A minibinder against an S24/S26 peptidase domain

A methionine lies at the middle of this site, on a target strand where the binder's helix and strand both reach it. The target is a peptidase S24/S26A/S26B/S26C domain-containing protein, and the binder has 70 residues. All structures here are models, and all effects on binding are computed from them rather than measured.

Target sequence: MHNLLNPINKPVAYPRELFVDEKGKYTPGKIMTCQMGGDSMQPTIQPCELIAFADCGGKVSEPGIYVFTRDVFGRPCVFVKRVEPMPDGALVIISDNHHYETFTLDVDEQSDMQVHGRVIASMTMRRFV

Starting binder: SFRESLKEILRLFVSFALRKFKPVFKKEADFQQFRKELYEFAREFLKGARAATFRFQDIEIYIRPAPFFQ

The two are predicted to dock like this:
Amino acid sequence: MHNLLNPINKPVAYPRELFVDEKGKYTPGKIMTCQMGGDSMQPTIQPCELIAFADCGGKVSEPGIYVFTRDVFGRPCVFVKRVEPMPDGALVIISDNHHYETFTLDVDEQSDMQVHGRVIASMTMRRFV
Amino acid sequence: SFRESLKEILRLFVSFALRKFKPVFKKEADFQQFRKELYEFAREFLKGARAATFRFQDIEIYIRPAPFFQ
Repeated sequence: MHNLLNPINKPVAYPRELFVDEKGKYTPGKIMTCQMGGDSMQPTIQPCELIAFADCGGKVSEPGIYVFTRDVFGRPCVFVKRVEPMPDGALVIISDNHHYETFTLDVDEQSDMQVHGRVIASMTMRRFV
Repeated sequence: SFRESLKEILRLFVSFALRKFKPVFKKEADFQQFRKELYEFAREFLKGARAATFRFQDIEIYIRPAPFFQ
């Protein structure tokens, strides 16, 4: 499962004691966030969890969880999946929820794929009304 | 660096949580206490960088660093 998210990170002022003397100015592609749209990475990432991902140069050079887009029926769709790079350049795309299919993208099948970053943290928020 | 990335992540996470939950509070004093405690939680998270749960009234926030190992 997937959905389209448009994570936009903007510079904001934060209390200095929380974020030490260096104030990072916004740099596109450095650290971004998006909200998990489905359950395909359960139990690792829950639906509606906020995930943070860091620029990785547009490449999967090591195993990890990645945010990427691919065209699905002519529309870009956002995916959050575990990805393992193979020596021949293929990428194994794994959903931690085993109800979803694992699949492999050969190099030519990656032509519509854009890697936005590697997931480095997540936050779950909920309310008991 | 990892620590610099973690600071930026916490900045983004705290900002998101404050925006999401501000409308939920009927009393401004409760929101300001929530904000204060959330900042303290983030500061402690930065020291240890381990999965941790924050609770305030009926709100639960759980933050964890990647990777989610397998």

That methionine is Met123. The binder's second strand and adjoining loops pair with the target backbone from Ile120 to Phe128, while its first helix covers target Ile31, Leu50, Ala52, Met123 and Met125. Each mutant is made from, and compared with, the best design so far, called the parent.

F13T is predicted to weaken binding. The binder's Phe13 reaches from the helix to target Thr33, Leu50, Ala52 and Ala121 through Met123. Threonine meets only Met125, the binder shifts, and its Ile61 leaves Met123. The short side chain probably cannot fill the space the ring vacates.

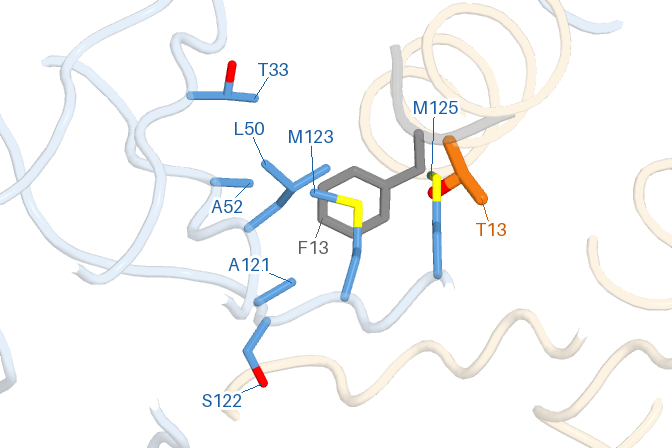
F13T, with the old side chain gray, the new one orange and target residues, including Leu50, Met123 and Met125, blue. The close-ups each come from a single predicted structure, whose polar contacts are dashed; the text goes by what most predictions agree on, which may be fewer bonds.

R11L/I61T is predicted to weaken binding greatly. In the parent, Arg11 on the helix has no lasting partner, while Ile61 on the strand rests against target Met123 and Met125. The mutant cannot be placed reliably, so there are no new contacts to read. Lost hydrophobic cover at 61 is plausible, but the substitutions cannot be separated.

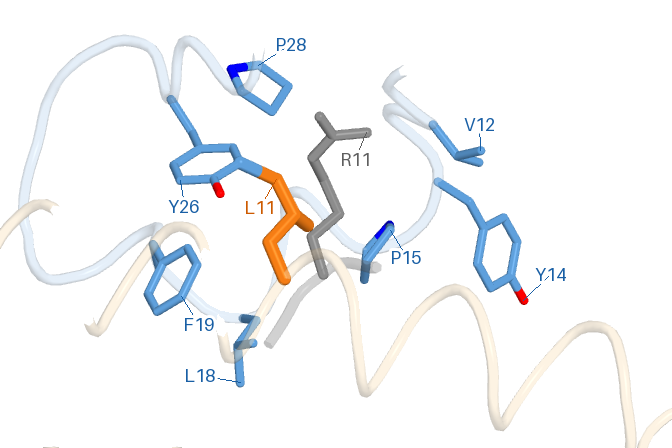
R11L, with target residues including Tyr14, Pro15 and Phe19.

R11V/I61Y is also expected to weaken binding sharply. The binder's Val11 picks up target Tyr14, Pro15 and Phe19, and Tyr61 still lies on both methionines, as isoleucine does. These contacts do not explain the loss.

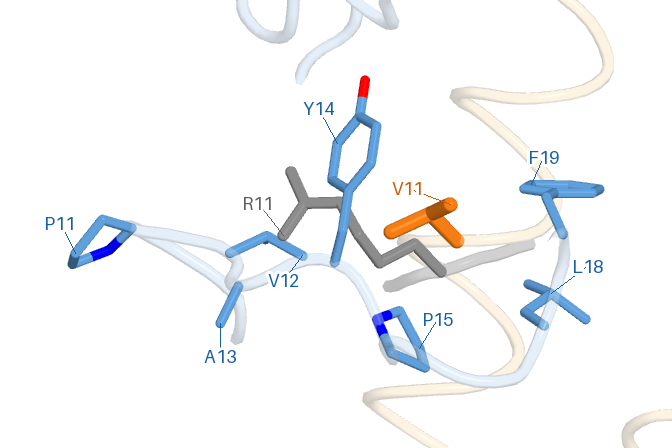
R11V beside target Tyr14, Pro15, Leu18 and Phe19.

For I63S/F68S, the prediction is much weaker binding. The binder's Ser63 still reaches target Met123, with less nonpolar surface than isoleucine, while Ser68 gives up the ring's contacts with target Thr44, Ile45 and Ile65. The binder moves, and its Ile9 leaves target Ala52 and Ile120. Either serine could be responsible.

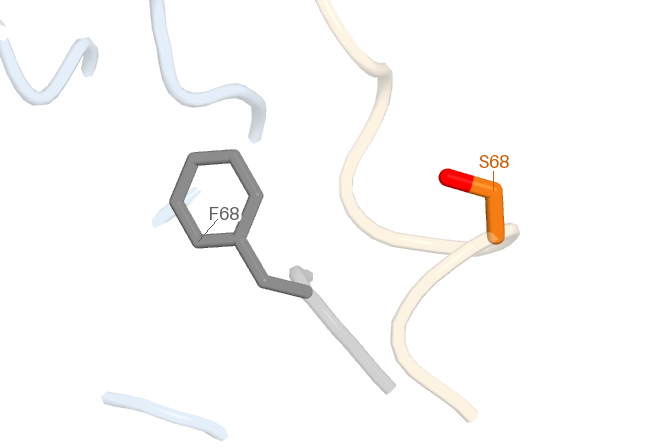
F68S, with the parent laid onto the new pose and no target residue near enough to draw.

Y62S is predicted to strengthen binding, and this mutant becomes the parent. Both tyrosine and serine at this binder strand position make a main-chain hydrogen bond with target Thr124. The ring appears dispensable, though the unchanged pairing does not say why serine is preferred.

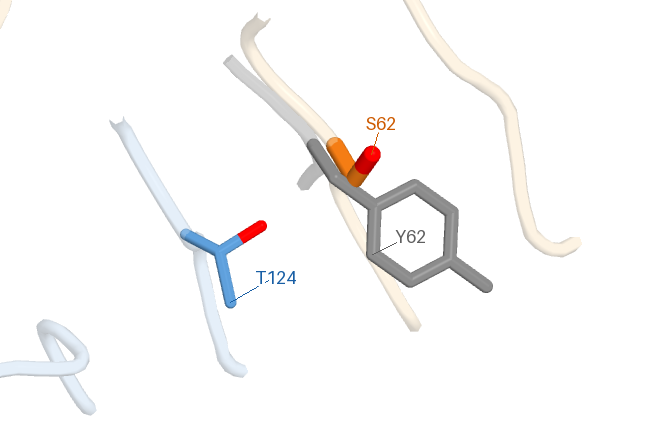
Y62S opposite target Thr124.

F13S/I61V weakens the modelled binding severely. Where the binder's Phe13 covers target Leu50, Ala52 and Ala121 through Met123, serine only grazes Met123 and Met125. Binder Val61 keeps Met125 but loses Met123, from which binder Phe16 also withdraws. Shrinking both side chains probably leaves the hydrophobic centre poorly covered.

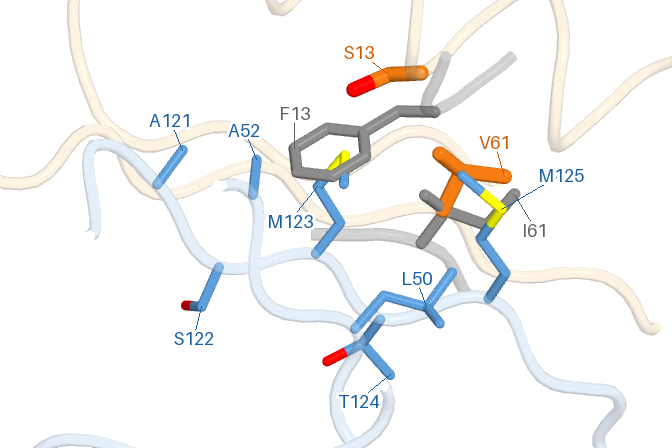
F13S/I61V, with target residues including Leu50, Ala52, Met123 and Met125.

F21Y is predicted to weaken binding greatly. Like phenylalanine, tyrosine at this helix position lies against target Met125 and Arg127, and it adds a hydrogen bond to Arg127 involving the backbone. Yet the binder shifts, and its Ile9 loses target Ile31. Accommodating the hydroxyl may disturb the seating of the whole helix.

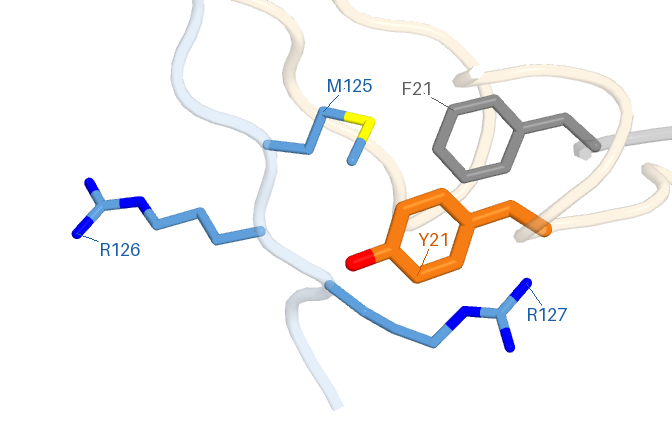
F21Y by target Met125, Arg126 and Arg127, with the parent laid onto the new pose.

With L12R/F13Y, computed binding is far weaker. The binder's Leu12 touches target Asp21, Glu22, Ile31 and Thr33, whereas arginine keeps Thr33 and hydrogen bonds to the Ile31 backbone. Binder Tyr13 bonds to the backbone of target Leu50 and Ala52 but loses nonpolar contact with Ala52 and Ala121. Polar groups must shed water to enter an interface, and these bonds may not repay that cost.

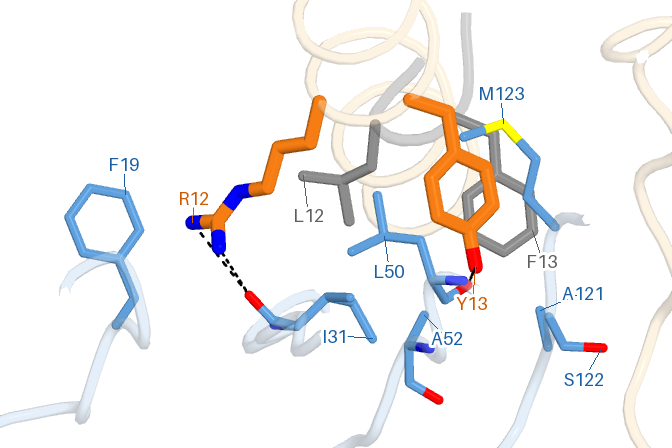
L12R/F13Y among target residues including Ile31, Leu50, Ala52 and Met123.

F16W/E60S is expected to weaken binding by a wide margin. On the binder helix, Trp16 retains target Leu50 and Met125 but loses Met123. On the strand, Ser60 preserves the backbone pairing with target Arg126 but forfeits glutamate's salt bridge to it. Both losses could contribute.

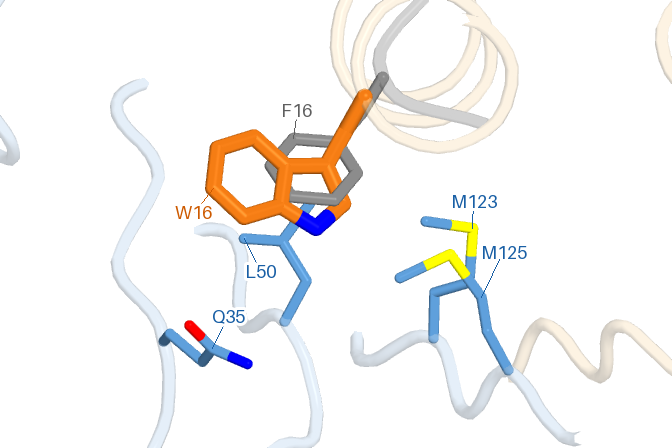
F16W with target Gln35, Leu50, Met123 and Met125.

F21K is predicted to weaken binding drastically. The parent's Phe21 leans on target Met125 and Arg127, but the mutant has no dependable bound arrangement. Lysine would replace a broad nonpolar face with a positive charge near that arginine, which is probably unfavorable.

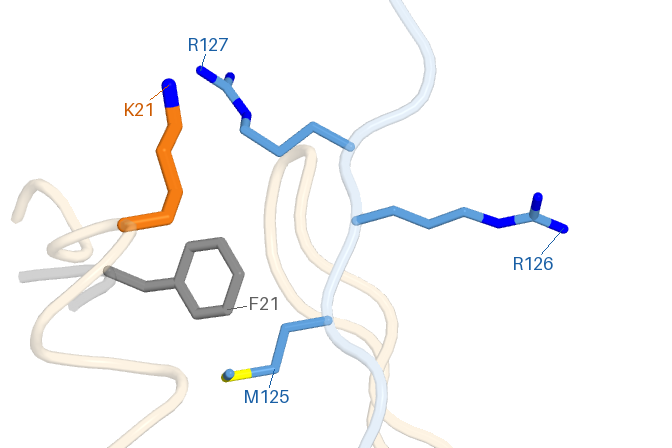
F21K laid onto the parent's pose, beside target Met125, Arg126 and Arg127.

F16W/R64F greatly weakens predicted binding. The binder's Trp16 again misses target Met123. Its strand residue Arg64 forms a salt bridge with target Glu49 and hydrogen bonds to Ser122 and the Thr44 backbone, while phenylalanine keeps only the main-chain pairing with Ser122. That polar network probably matters, although tryptophan, common to this mutant and F16W/E60S, could account for both results.

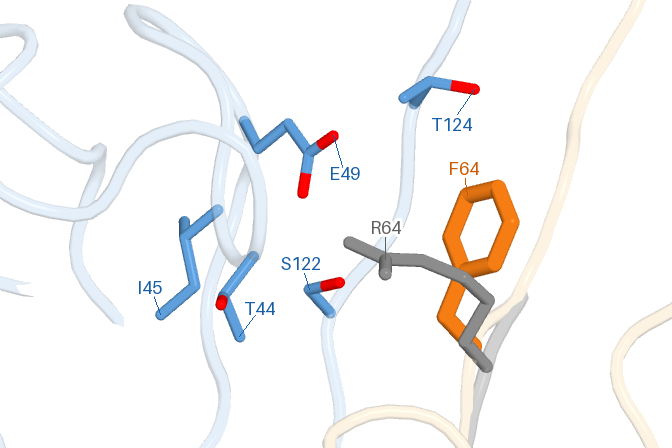
R64F, with target residues including Thr44, Glu49 and Ser122.

F21M/S62E leaves predicted binding about the same, so the parent stays. The binder's Met21 preserves the ring's contacts with target Met125 and Arg127, and Glu62 keeps the backbone bond to target Thr124. Unless the substitutions offset each other, position 21 seems to need a nonpolar side chain more than an aromatic one.

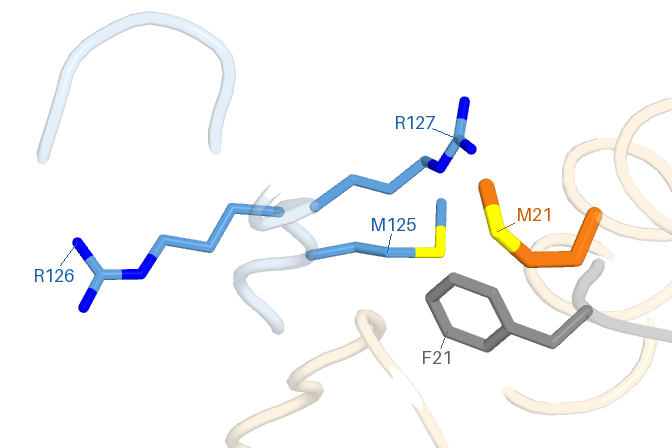
F21M next to target Met125, Arg126 and Arg127.

F16E/F68D is predicted to strengthen binding, and both substitutions are carried forward. In this parent the loop residue Phe68 has no persistent contact, whereas aspartate forms a salt bridge with target Arg118, and the neighbouring binder Phe69 settles against Arg118 and Ile120. Binder Glu16 keeps target Leu50 while releasing both methionines. The new charge pair is an attractive explanation, but neither substitution is tested alone.

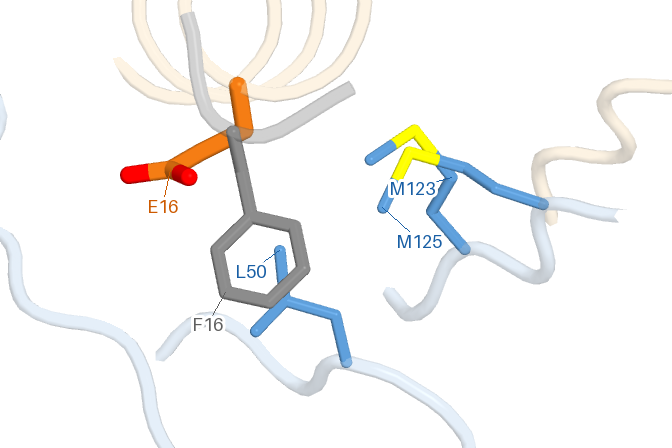
F16E with target Leu50, Met123 and Met125.

F13Y on its own is expected to weaken binding. The binder's tyrosine keeps the ring's contacts and adds hydrogen bonds to the backbone of target Leu50, Ala52, Ala121 and Ser122. Elsewhere, binder Arg11 loses a salt bridge with target Glu22. Burying the hydroxyl probably costs more than its bonds return.

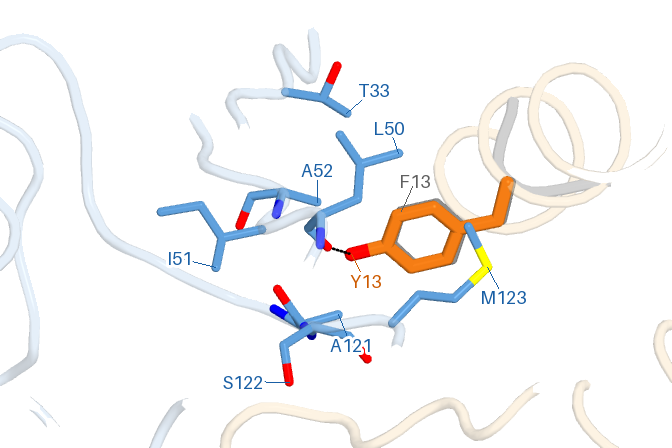
F13Y amid target Leu50, Ala52, Ala121 and Ser122, with the parent laid onto the new pose.

F2I/P65F makes essentially no difference to computed binding and is not kept. Near the start of the binder helix, Ile2 loses phenylalanine's contact with target Ile120. At the end of the strand, Phe65 rests on target Ala121, which proline only brushes. The loss and gain may cancel, or neither may matter much.

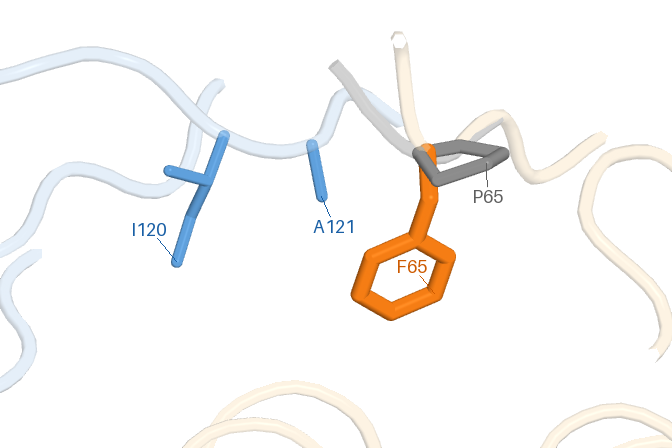
P65F near target Ile120 and Ala121, with the parent laid onto the new pose.

P65L is predicted to strengthen binding and is kept. Leucine, like proline, only skims target Ile120 and Ala121, so direct contact does not explain the gain. Binder Ile9 regains Ala121, and binder Arg64 recovers a hydrogen bond to target Ser122. Removing proline may relax the strand, but the neutral F2I/P65F mutant removes it too, so that cannot be the whole account.

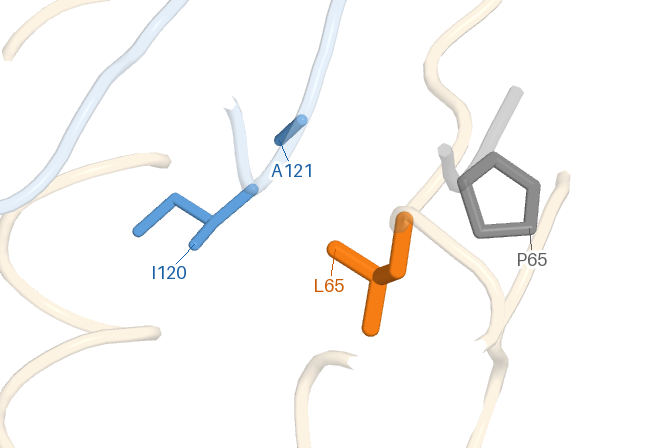
P65L beside target Ile120 and Ala121.

The best design overall is F16E/Y62S/P65L/F68D, predicted to bind much more strongly than the start, with a confidently modelled interface.

Final binder: SFRESLKEILRLFVSEALRKFKPVFKKEADFQQFRKELYEFAREFLKGARAATFRFQDIEISIRLAPDFQ

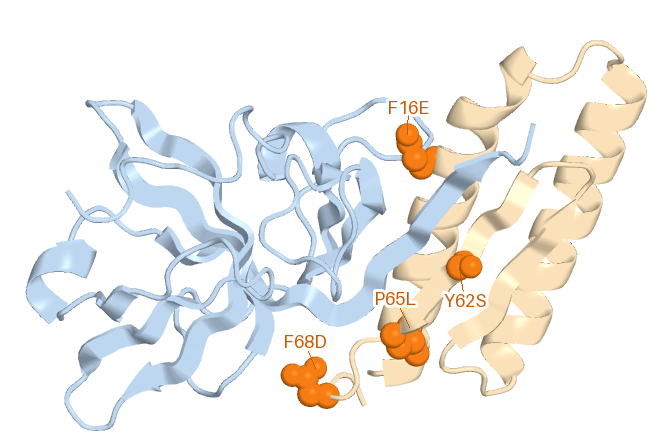
The final complex, with the target pale blue, the binder pale orange and side chains that differ from the start as orange spheres.

The predictions favor a binder that pairs a strand with target Ile120 through Phe128 and covers the adjacent hydrophobic surface with a helix. On that helix, they favor phenylalanine at 13 and a nonpolar residue, phenylalanine or perhaps methionine, at 21. The best design also keeps Ile9 and Leu12 over target Ile31, and Ile61 and Ile63 over Met123, although none of these is tested alone.

Around that core, the favored binder meets charge with opposite charge: its Asp58, Glu60, Arg64 and Asp68 pair with target Arg127, Arg126, Glu49 and Arg118, respectively. Serine is preferred to tyrosine at binder position 62 and leucine to proline at 65, and glutamate is accepted at 16 alongside Asp68. The predictions disfavor small or hydroxyl-bearing residues at 13, tyrosine or lysine at 21 and, less certainly, tryptophan at 16 or replacement of the strand isoleucines. At the centre of this site, they favor a close nonpolar fit over extra hydrogen bonds.